Target, a nucleotidyltransferase family protein from Desulfonatronum: MIEATTIDPATMQRYRETAKRRFDALARQRDERRTKAWEVAHAAGELLRRRFHARMVWVFGSLLQDGLFHDHSDVDVAALGLRQEDILKAVAAVTSLDSDISVDLVIFEDAPKSLRQIIQAEGRPV

Starting nanobody, numbered sequentially rather than by an antibody scheme: EVQLVESGGGVVQPGGSLRLSCVASRIDVSKNLMAWYRQTPGNQRDWLATITVNDYKRYADSVKGRFTVSRDNAKNTVYLQMNSLRPEDTALYYCRDDLDEYWGQGTLVTVSS

The predicted pose of the binder on its target:
Amino acid sequence: MIEATTIDPATMQRYRETAKRRFDALARQRDERRTKAWEVAHAAGELLRRRFHARMVWVFGSLLQDGLFHDHSDVDVAALGLRQEDILKAVAAVTSLDSDISVDLVIFEDAPKSLRQIIQAEGRPV
Amino acid sequence: EVQLVESGGGVVQPGGSLRLSCVASRIDVSKNLMAWYRQTPGNQRDWLATITVNDYKRYADSVKGRFTVSRDNAKNTVYLQMNSLRPEDTALYYCRDDLDEYWGQGTLVTVSS
């Protein structure tokens, strides 16, 4: 008969505590990134409205949904009312707001109809 | 086909108020991004105000604080309340679904002493 080696309760407790600390640290890092992403999203909205005269700006996509905004997720922003000649400048300006948080700018008028409906239904004006 | 009928325009003295109405048919104002514009002769139409599906409102700087956009979904109607009117507000006023290319006839507002 082969007897299995068991891990003593104190060793098992230390493993569980280490795992919890790692989980808590990762959760804190994601919460901090999410907070920063919202700061960037609001800055993008203000910049698009004030410098580029957008009539409406929305945040949409993963930033609006708990647990879906990950370390490499972009901030999805849509703008209505940008002049054609300003689009490249507006893209450059929003992508320069932060070195870590990328902004993906959608030109609302050019977006597919299904995406426009999602943005209007689920997007958050900024 | 979509129809938008603007009304409520008229002649008013400076400092006066008017309320414009836009009755829609074949489009649901509660489900579309609605906007007000105005136009003077020889000029492009100027954007004034937008009301979103979720009732967020934005205004052009020239009318902010004086004009208010609203809607009544039960009447399928959009409103523009215009206060503290000035002679430069004299124009033909239009409402529209802001993504549609259709323009109605508009309603004329004249601000004159």

All structures and changes in binding described here were predicted by computation, and none was measured.

## Variant 1: D98R

The D98R variant was set against the starting design, and its predicted binding was far inferior. In the binder's CDR3, D98 had formed a salt bridge with target R55, whereas arginine yielded no reliable model of the complex. The charge reversal probably turned an attraction into a repulsion.

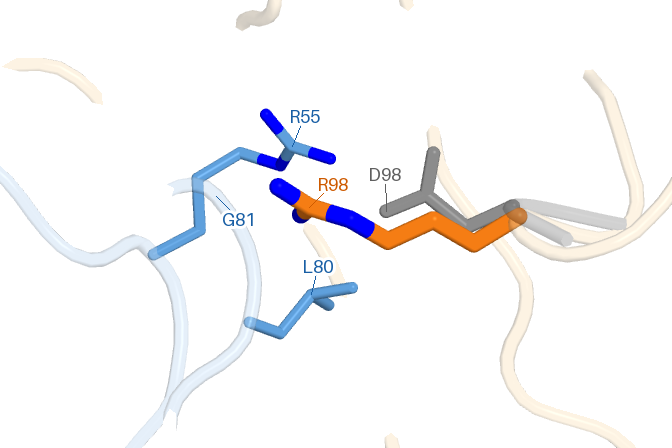
D98R laid onto the starting pose near target R55, L80 and G81, with the old side chain in gray, the new one in orange and target residues in blue. Only one of the repeated predictions is pictured each time, with dashes for its possible hydrogen bonds; the discussion ignores those that don't recur across predictions.

## Variant 2: D98M and L99F

In silico, the affinity of the D98M, L99F variant declined sharply relative to the starting design. Methionine removed the charge that paired with target R55, while phenylalanine replaced a CDR3 leucine resting against target F108 and R116. The binder could not be placed with confidence, and the effects of the two replacements could not be separated.

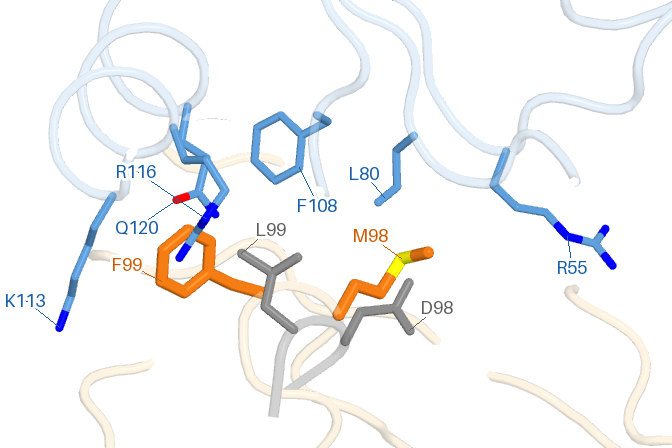
D98M and L99F with target R55, L80, F108 and R116.

## Variant 3: D98E

With D98E, the binder was predicted to bind more avidly, and this variant became the current lead. The longer acid gave up the salt bridge and only grazed target R55 and L80. Elsewhere, the backbones of binder K31 and L33 gained hydrogen bonds to target Q120, and binder L99 gained a backbone hydrogen bond to target R116 while losing contact with target F108. The benefit may have come from reseating the loops while keeping a negative charge near target R55.

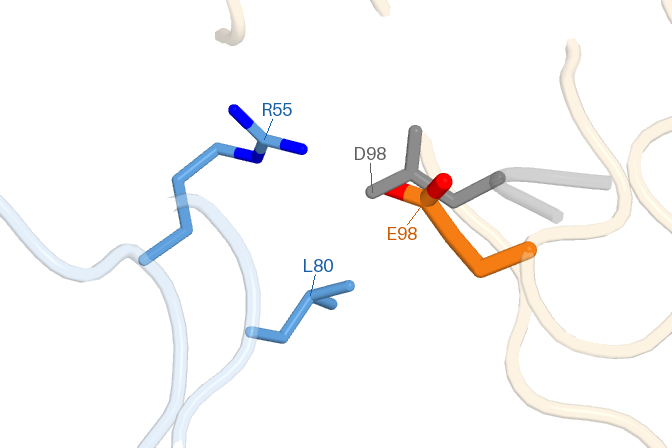
D98E beside target R55 and L80.

## Variant 4: Y56W and R58Y

Carrying Y56W and R58Y in CDR2, the modelled binder engaged the target far less readily than the current lead. Binder Y56 had lain against target M56 and P125. Binder R58, despite sharing the charge of target R49, had packed against it and target M56, and had hydrogen-bonded to the backbone of target R55. No dependable pose emerged, perhaps because the new rings fitted this surface poorly.

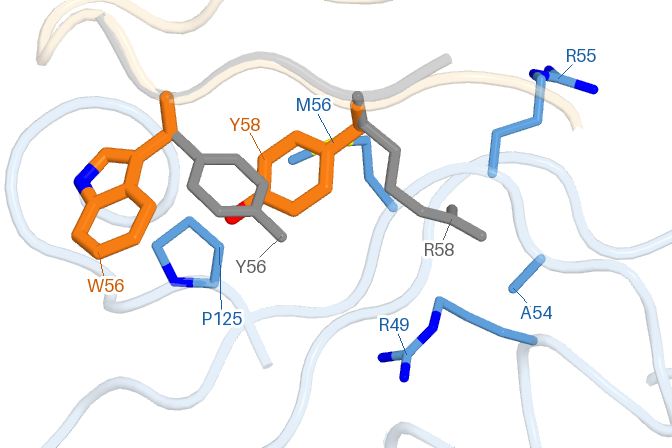
Y56W and R58Y with target R49, R55, M56 and P125.

## Variant 5: L33F and R58L

When L33F and R58L were tried, binding dropped steeply, according to the model. The CDR1 residue L33 had nestled against the aromatic target residues W58 and F108, where phenylalanine may have been too bulky. Leucine at binder position 58 offered no side-chain hydrogen bond to the target backbone. Either replacement could explain why no convincing complex was obtained.

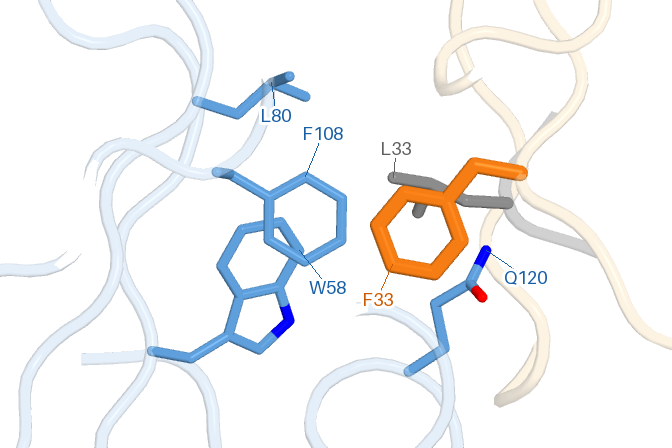
L33F among target W58, L80, F108 and Q120.

## Variant 6: R58N

Once R58N was made, binding was expected to be poorer than that of the current lead. Asparagine preserved the hydrogen bond to the backbone of target R55 but lost the packing against target R49 and M56, and binder V53 parted from target Q120. The long arginine side chain thus appeared to contribute more than its proximity to a like charge cost.

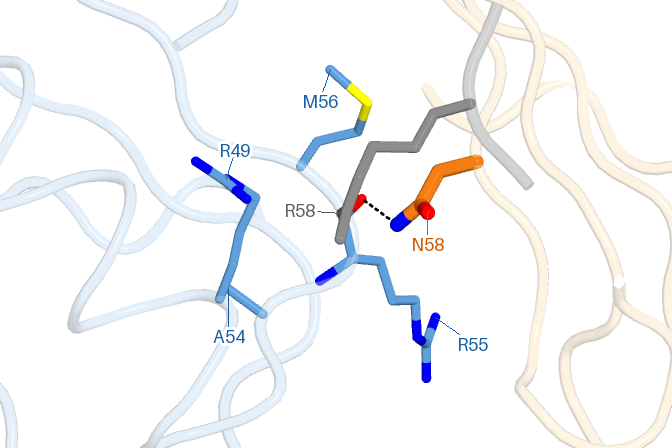
R58N near target R49, A54, R55 and M56.

## Variant 7: N32T and K57I

The N32T, K57I variant was compared with the current lead, and its computed binding was superior, so both replacements were carried forward. Position 32 in CDR1 only brushed target Q120 before and after, and position 57 in CDR2 had no persistent target contact in either form. Binder L33 even lost its backbone hydrogen bond to target Q120. The contacts did not explain the gain.

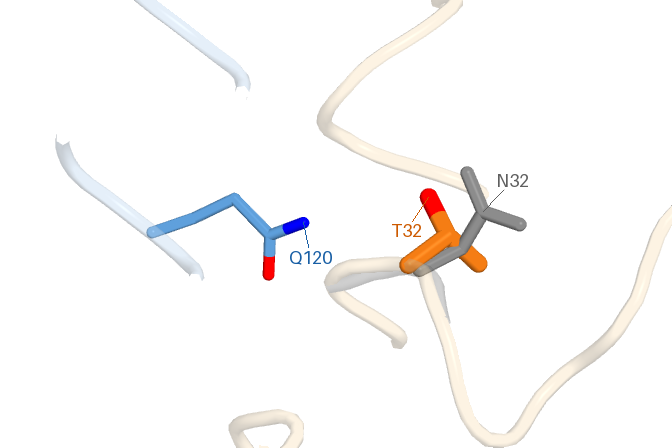
N32T beside target Q120.

## Variant 8: Y56K, R58Y and D100G

For Y56K, R58Y and D100G together, affinity in silico fell far below that of the current lead. The binder lost the ring that covered target M56 and P125, the arginine that hydrogen-bonded to the backbone of target A54 and R55, and the CDR3 aspartate that paired with target K113. Its placement became uncertain, and no single replacement could be blamed.

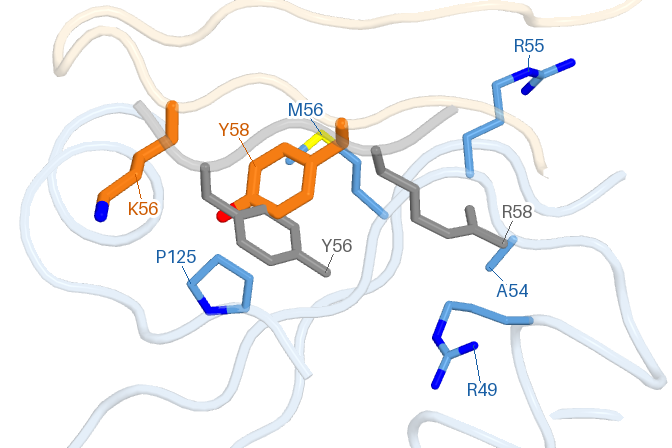
Y56K and R58Y with target R49, A54, R55, M56 and P125.

## Variant 9: T50R

With T50R, the binder was predicted to bind much less avidly. The small CDR2 threonine had sat against target M56, and arginine left no well-defined bound arrangement. A long, positive side chain probably crowded this spot and may also have been repelled by target R55.

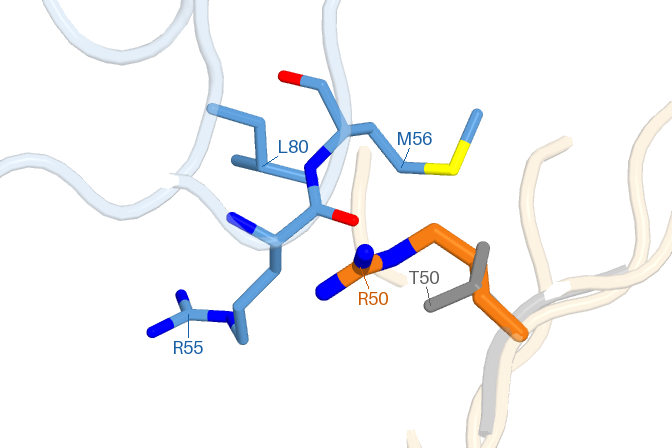
T50R laid onto the earlier design's pose, with target R55, M56 and L80.

## Variant 10: K31G and Y56F

Bearing K31G and Y56F, the modelled binder engaged the target about as readily as before, and the current lead was retained. The hydrogen bond from binder position 31 to target Q120 used the main chain and survived the change to glycine. Phenylalanine covered target M56 and P125 as tyrosine had. Neither the lysine side chain nor the tyrosine hydroxyl seemed essential.

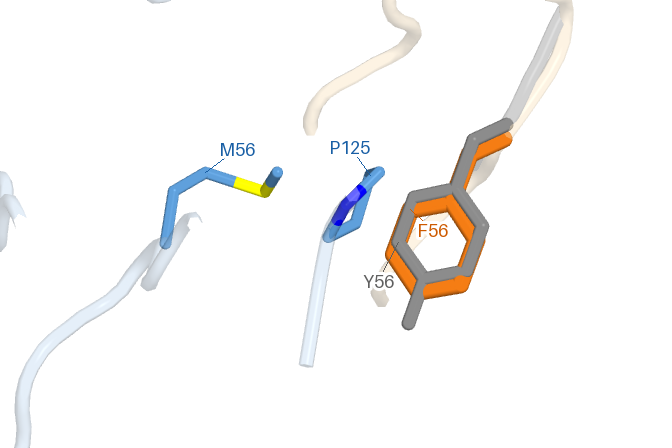
Y56F against target M56 and P125.

## Variant 11: L33R and R58G

L33R and R58G were tried together, and predicted binding dropped heavily. The first put a charge where leucine had met the hydrophobic rings of target W58 and F108. The second removed a side chain that had packed along target R49, R55 and M56 and bonded to the target backbone. Both were plausible liabilities, and the complex could not be modelled reliably.

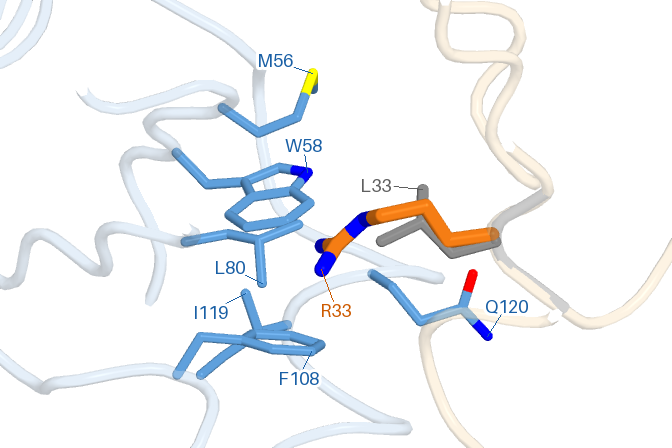
L33R laid onto the earlier design's pose, with target W58, L80, F108 and Q120.

## Variant 12: R58P

With R58P in place, binding was expected to be poorer than that of the current lead. Proline kept contact with target M56 but lost the packing on target R49 and R55 and the hydrogen bonds to the target backbone, which it cannot donate. Binder T52 took over from T50 against target M56, and binder E101 gained a salt bridge with target R116, apparently without making up the loss.

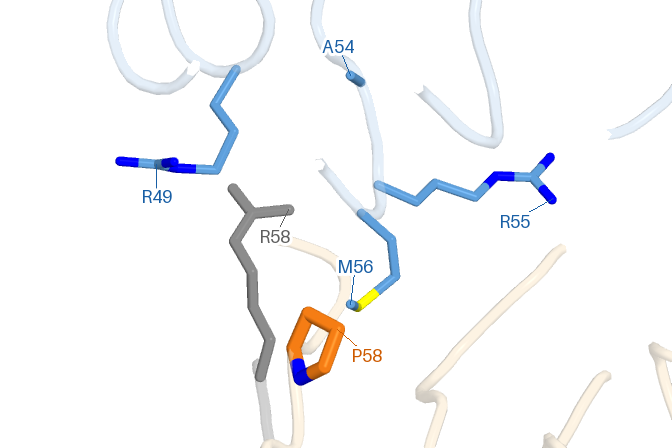
R58P near target R49, A54, R55 and M56.

## Variant 13: L99Y

Set against the current lead, the L99Y variant was far inferior in predicted binding. Leucine had touched target R116 and Q117; tyrosine also reached target F108, K113 and Q120 and hydrogen-bonded to the backbone of K113. Binder E98 gained a salt bridge with target R55, while binder V53 lost contact with target A121. The richer contacts did not account for the result, although partial burial of the hydroxyl may have been costly.

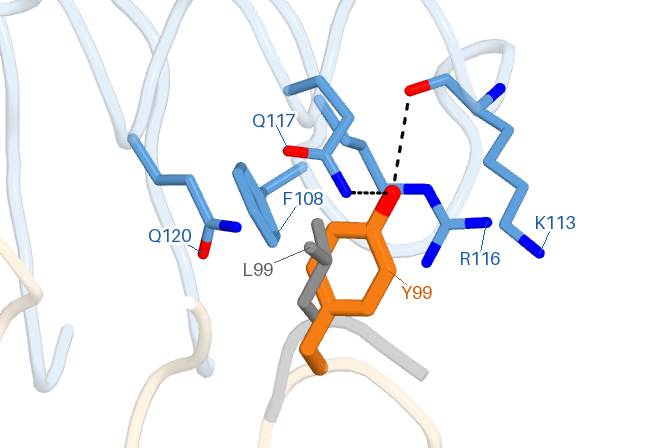
L99Y among target F108, K113, R116, Q117 and Q120.

## Variant 14: D28S, L99F and D100N

In silico, the affinity of the D28S, L99F, D100N variant improved over the current lead, which it then replaced. Binder F99 spread across target F108, K113, R116, Q117 and Q120 and kept its backbone hydrogen bond to R116. D100N removed the salt bridge with target K113, and CDR1 position 28 still made no lasting contact. Binder E98 paired with target R55, and binder L33 and T52 gained packing on target Q120 and M56, respectively, while binder V53 left target A121.

Phenylalanine may have supplied the packing of tyrosine without a hydroxyl to bury, although it was never tested alone. Its presence here suggested that D98M had been the main liability in variant 2.

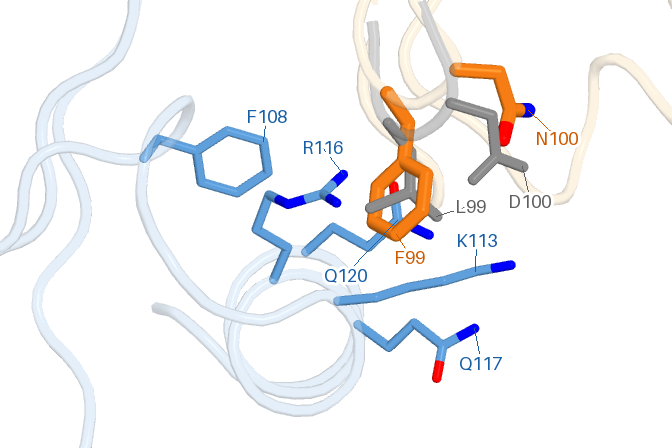
L99F and D100N with target F108, K113, R116, Q117 and Q120.

## Variant 15: K31R, Y56F and F99E

With K31R, Y56F and F99E, the binder was predicted to bind far less avidly than the current lead. Binder E99 exchanged broad aromatic packing for a salt bridge with target R116 and a hydrogen bond to target Q120, and binder E98 lost contact with target L80. Binder position 31 lost its hydrogen bond to target Q120, whose backbone gained one from binder N54. Because Y56F kept its contacts and had been tolerated earlier, suspicion fell on the other replacements, particularly the loss of the ring at position 99.

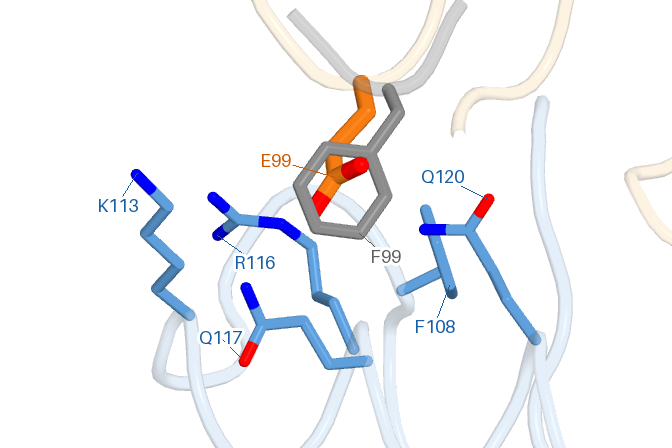
F99E among target F108, K113, R116, Q117 and Q120.

## Variant 16: K31R and E98W

Given K31R and E98W, the modelled binder engaged the target much less readily. Binder E98 had paired with target R55 and leaned on target L80, while the backbone of binder K31 had bonded to target Q120. No trustworthy pose remained. Exchanging the acid for a bulky, neutral ring was a likely cause, consistent with the other variants lacking an acid there, but K31R could also have contributed.

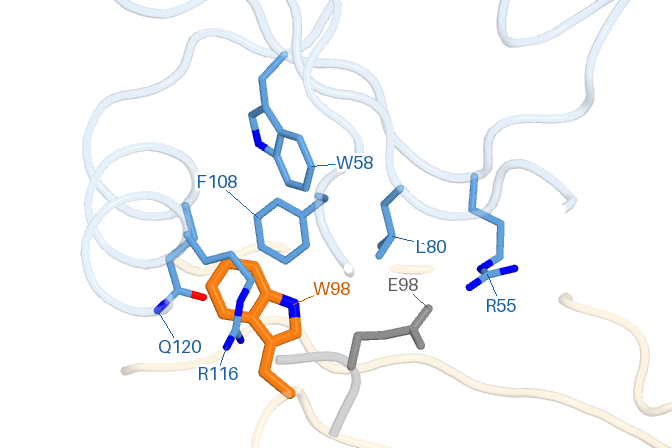
E98W laid onto the earlier design's pose, with target R55, W58, L80 and F108.

## Variant 17: N54T and R58W

When N54T and R58W were tried, binding fell sharply, according to the model. In CDR2, N54 had hydrogen-bonded to the backbone of target A121, and R58 had lain along target R49 and R55. The variant could not be positioned with confidence. A rigid indole may have been a poor substitute for the flexible arginine, though its effect was not separated from that of N54T.

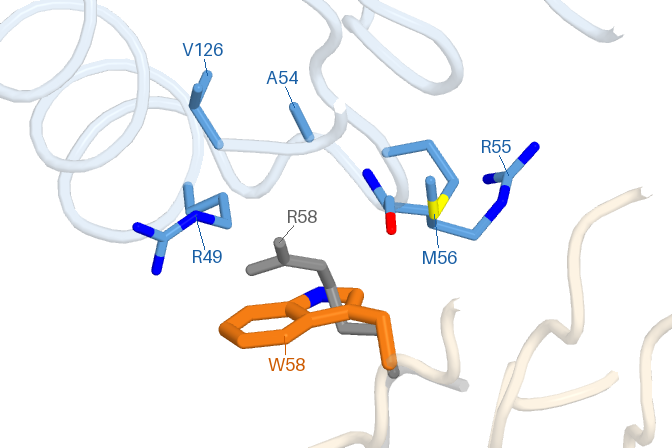
R58W near target R49, A54, R55, M56 and V126.

## Variant 18: L33I, Y56N and R96G

Once L33I, Y56N and R96G were made, binding was expected to be far poorer than that of the current lead. Binder I33 kept the contacts of leucine and added target L80, but binder N56 lost target M56 and retained only P125. R96G removed a CDR3 positive charge near target R55, yet binder E98 lost both its salt bridge to that residue and its packing on target L80. Binder K31 also lost its hydrogen bond to target Q120. These losses apparently outweighed new contacts from binder N54 to the backbone of target Q120 and from binder F99 to target E109.

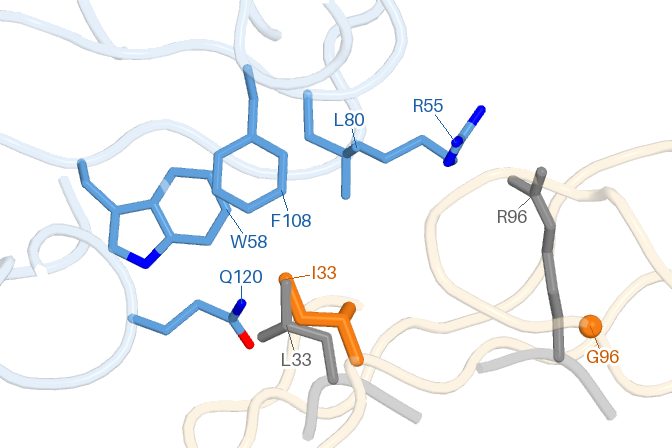
L33I and R96G with target R55, W58, L80, F108 and Q120.

## Final design

Variant 14 was the best design overall, with far better predicted binding than the starting nanobody and a confidently modelled interface. It carried D28S, N32T, K57I, D98E, L99F and D100N.

Final sequence: EVQLVESGGGVVQPGGSLRLSCVASRISVSKTLMAWYRQTPGNQRDWLATITVNDYIRYADSVKGRFTVSRDNAKNTVYLQMNSLRPEDTALYYCRDEFNEYWGQGTLVTVSS

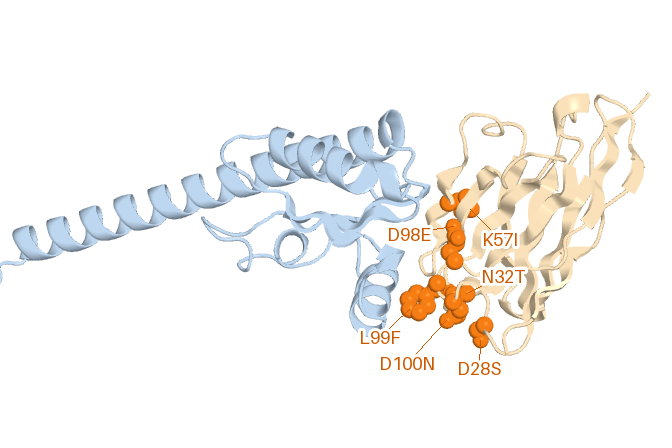
The final complex, with the target in pale blue, the binder in pale orange and side chains that differ from the start as orange spheres.

## What the predictions favored

In CDR3, the predictions favored an acid at position 98 facing target R55, with glutamate preferred to aspartate. Beside it, the best design placed phenylalanine at position 99, against target F108 and the helical surface from K113 to Q120. Tyrosine there fared much worse, as did a variant containing glutamate, so added polar contacts were no guarantee of a gain.

Elsewhere in the binder, the favored arrangement had leucine at position 33 against target W58 and F108, a small threonine at position 50 against target M56, and tyrosine or phenylalanine at position 56 over target M56 and P125. Arginine was preferred at position 58 despite nearby target R49, and every variant that replaced it fared worse. Binder K31 contributed through its backbone, while framework Y37 and W47 contacted target R55 and framework D61 paired with target R50.

The clearest changes to avoid were arginine at binder position 50 or 98, tyrosine at 99 and loss of R58. Combined replacements also argued, less directly, against a neutral residue at 98, a charged or bulkier residue at 33 and loss of the aromatic ring at 56.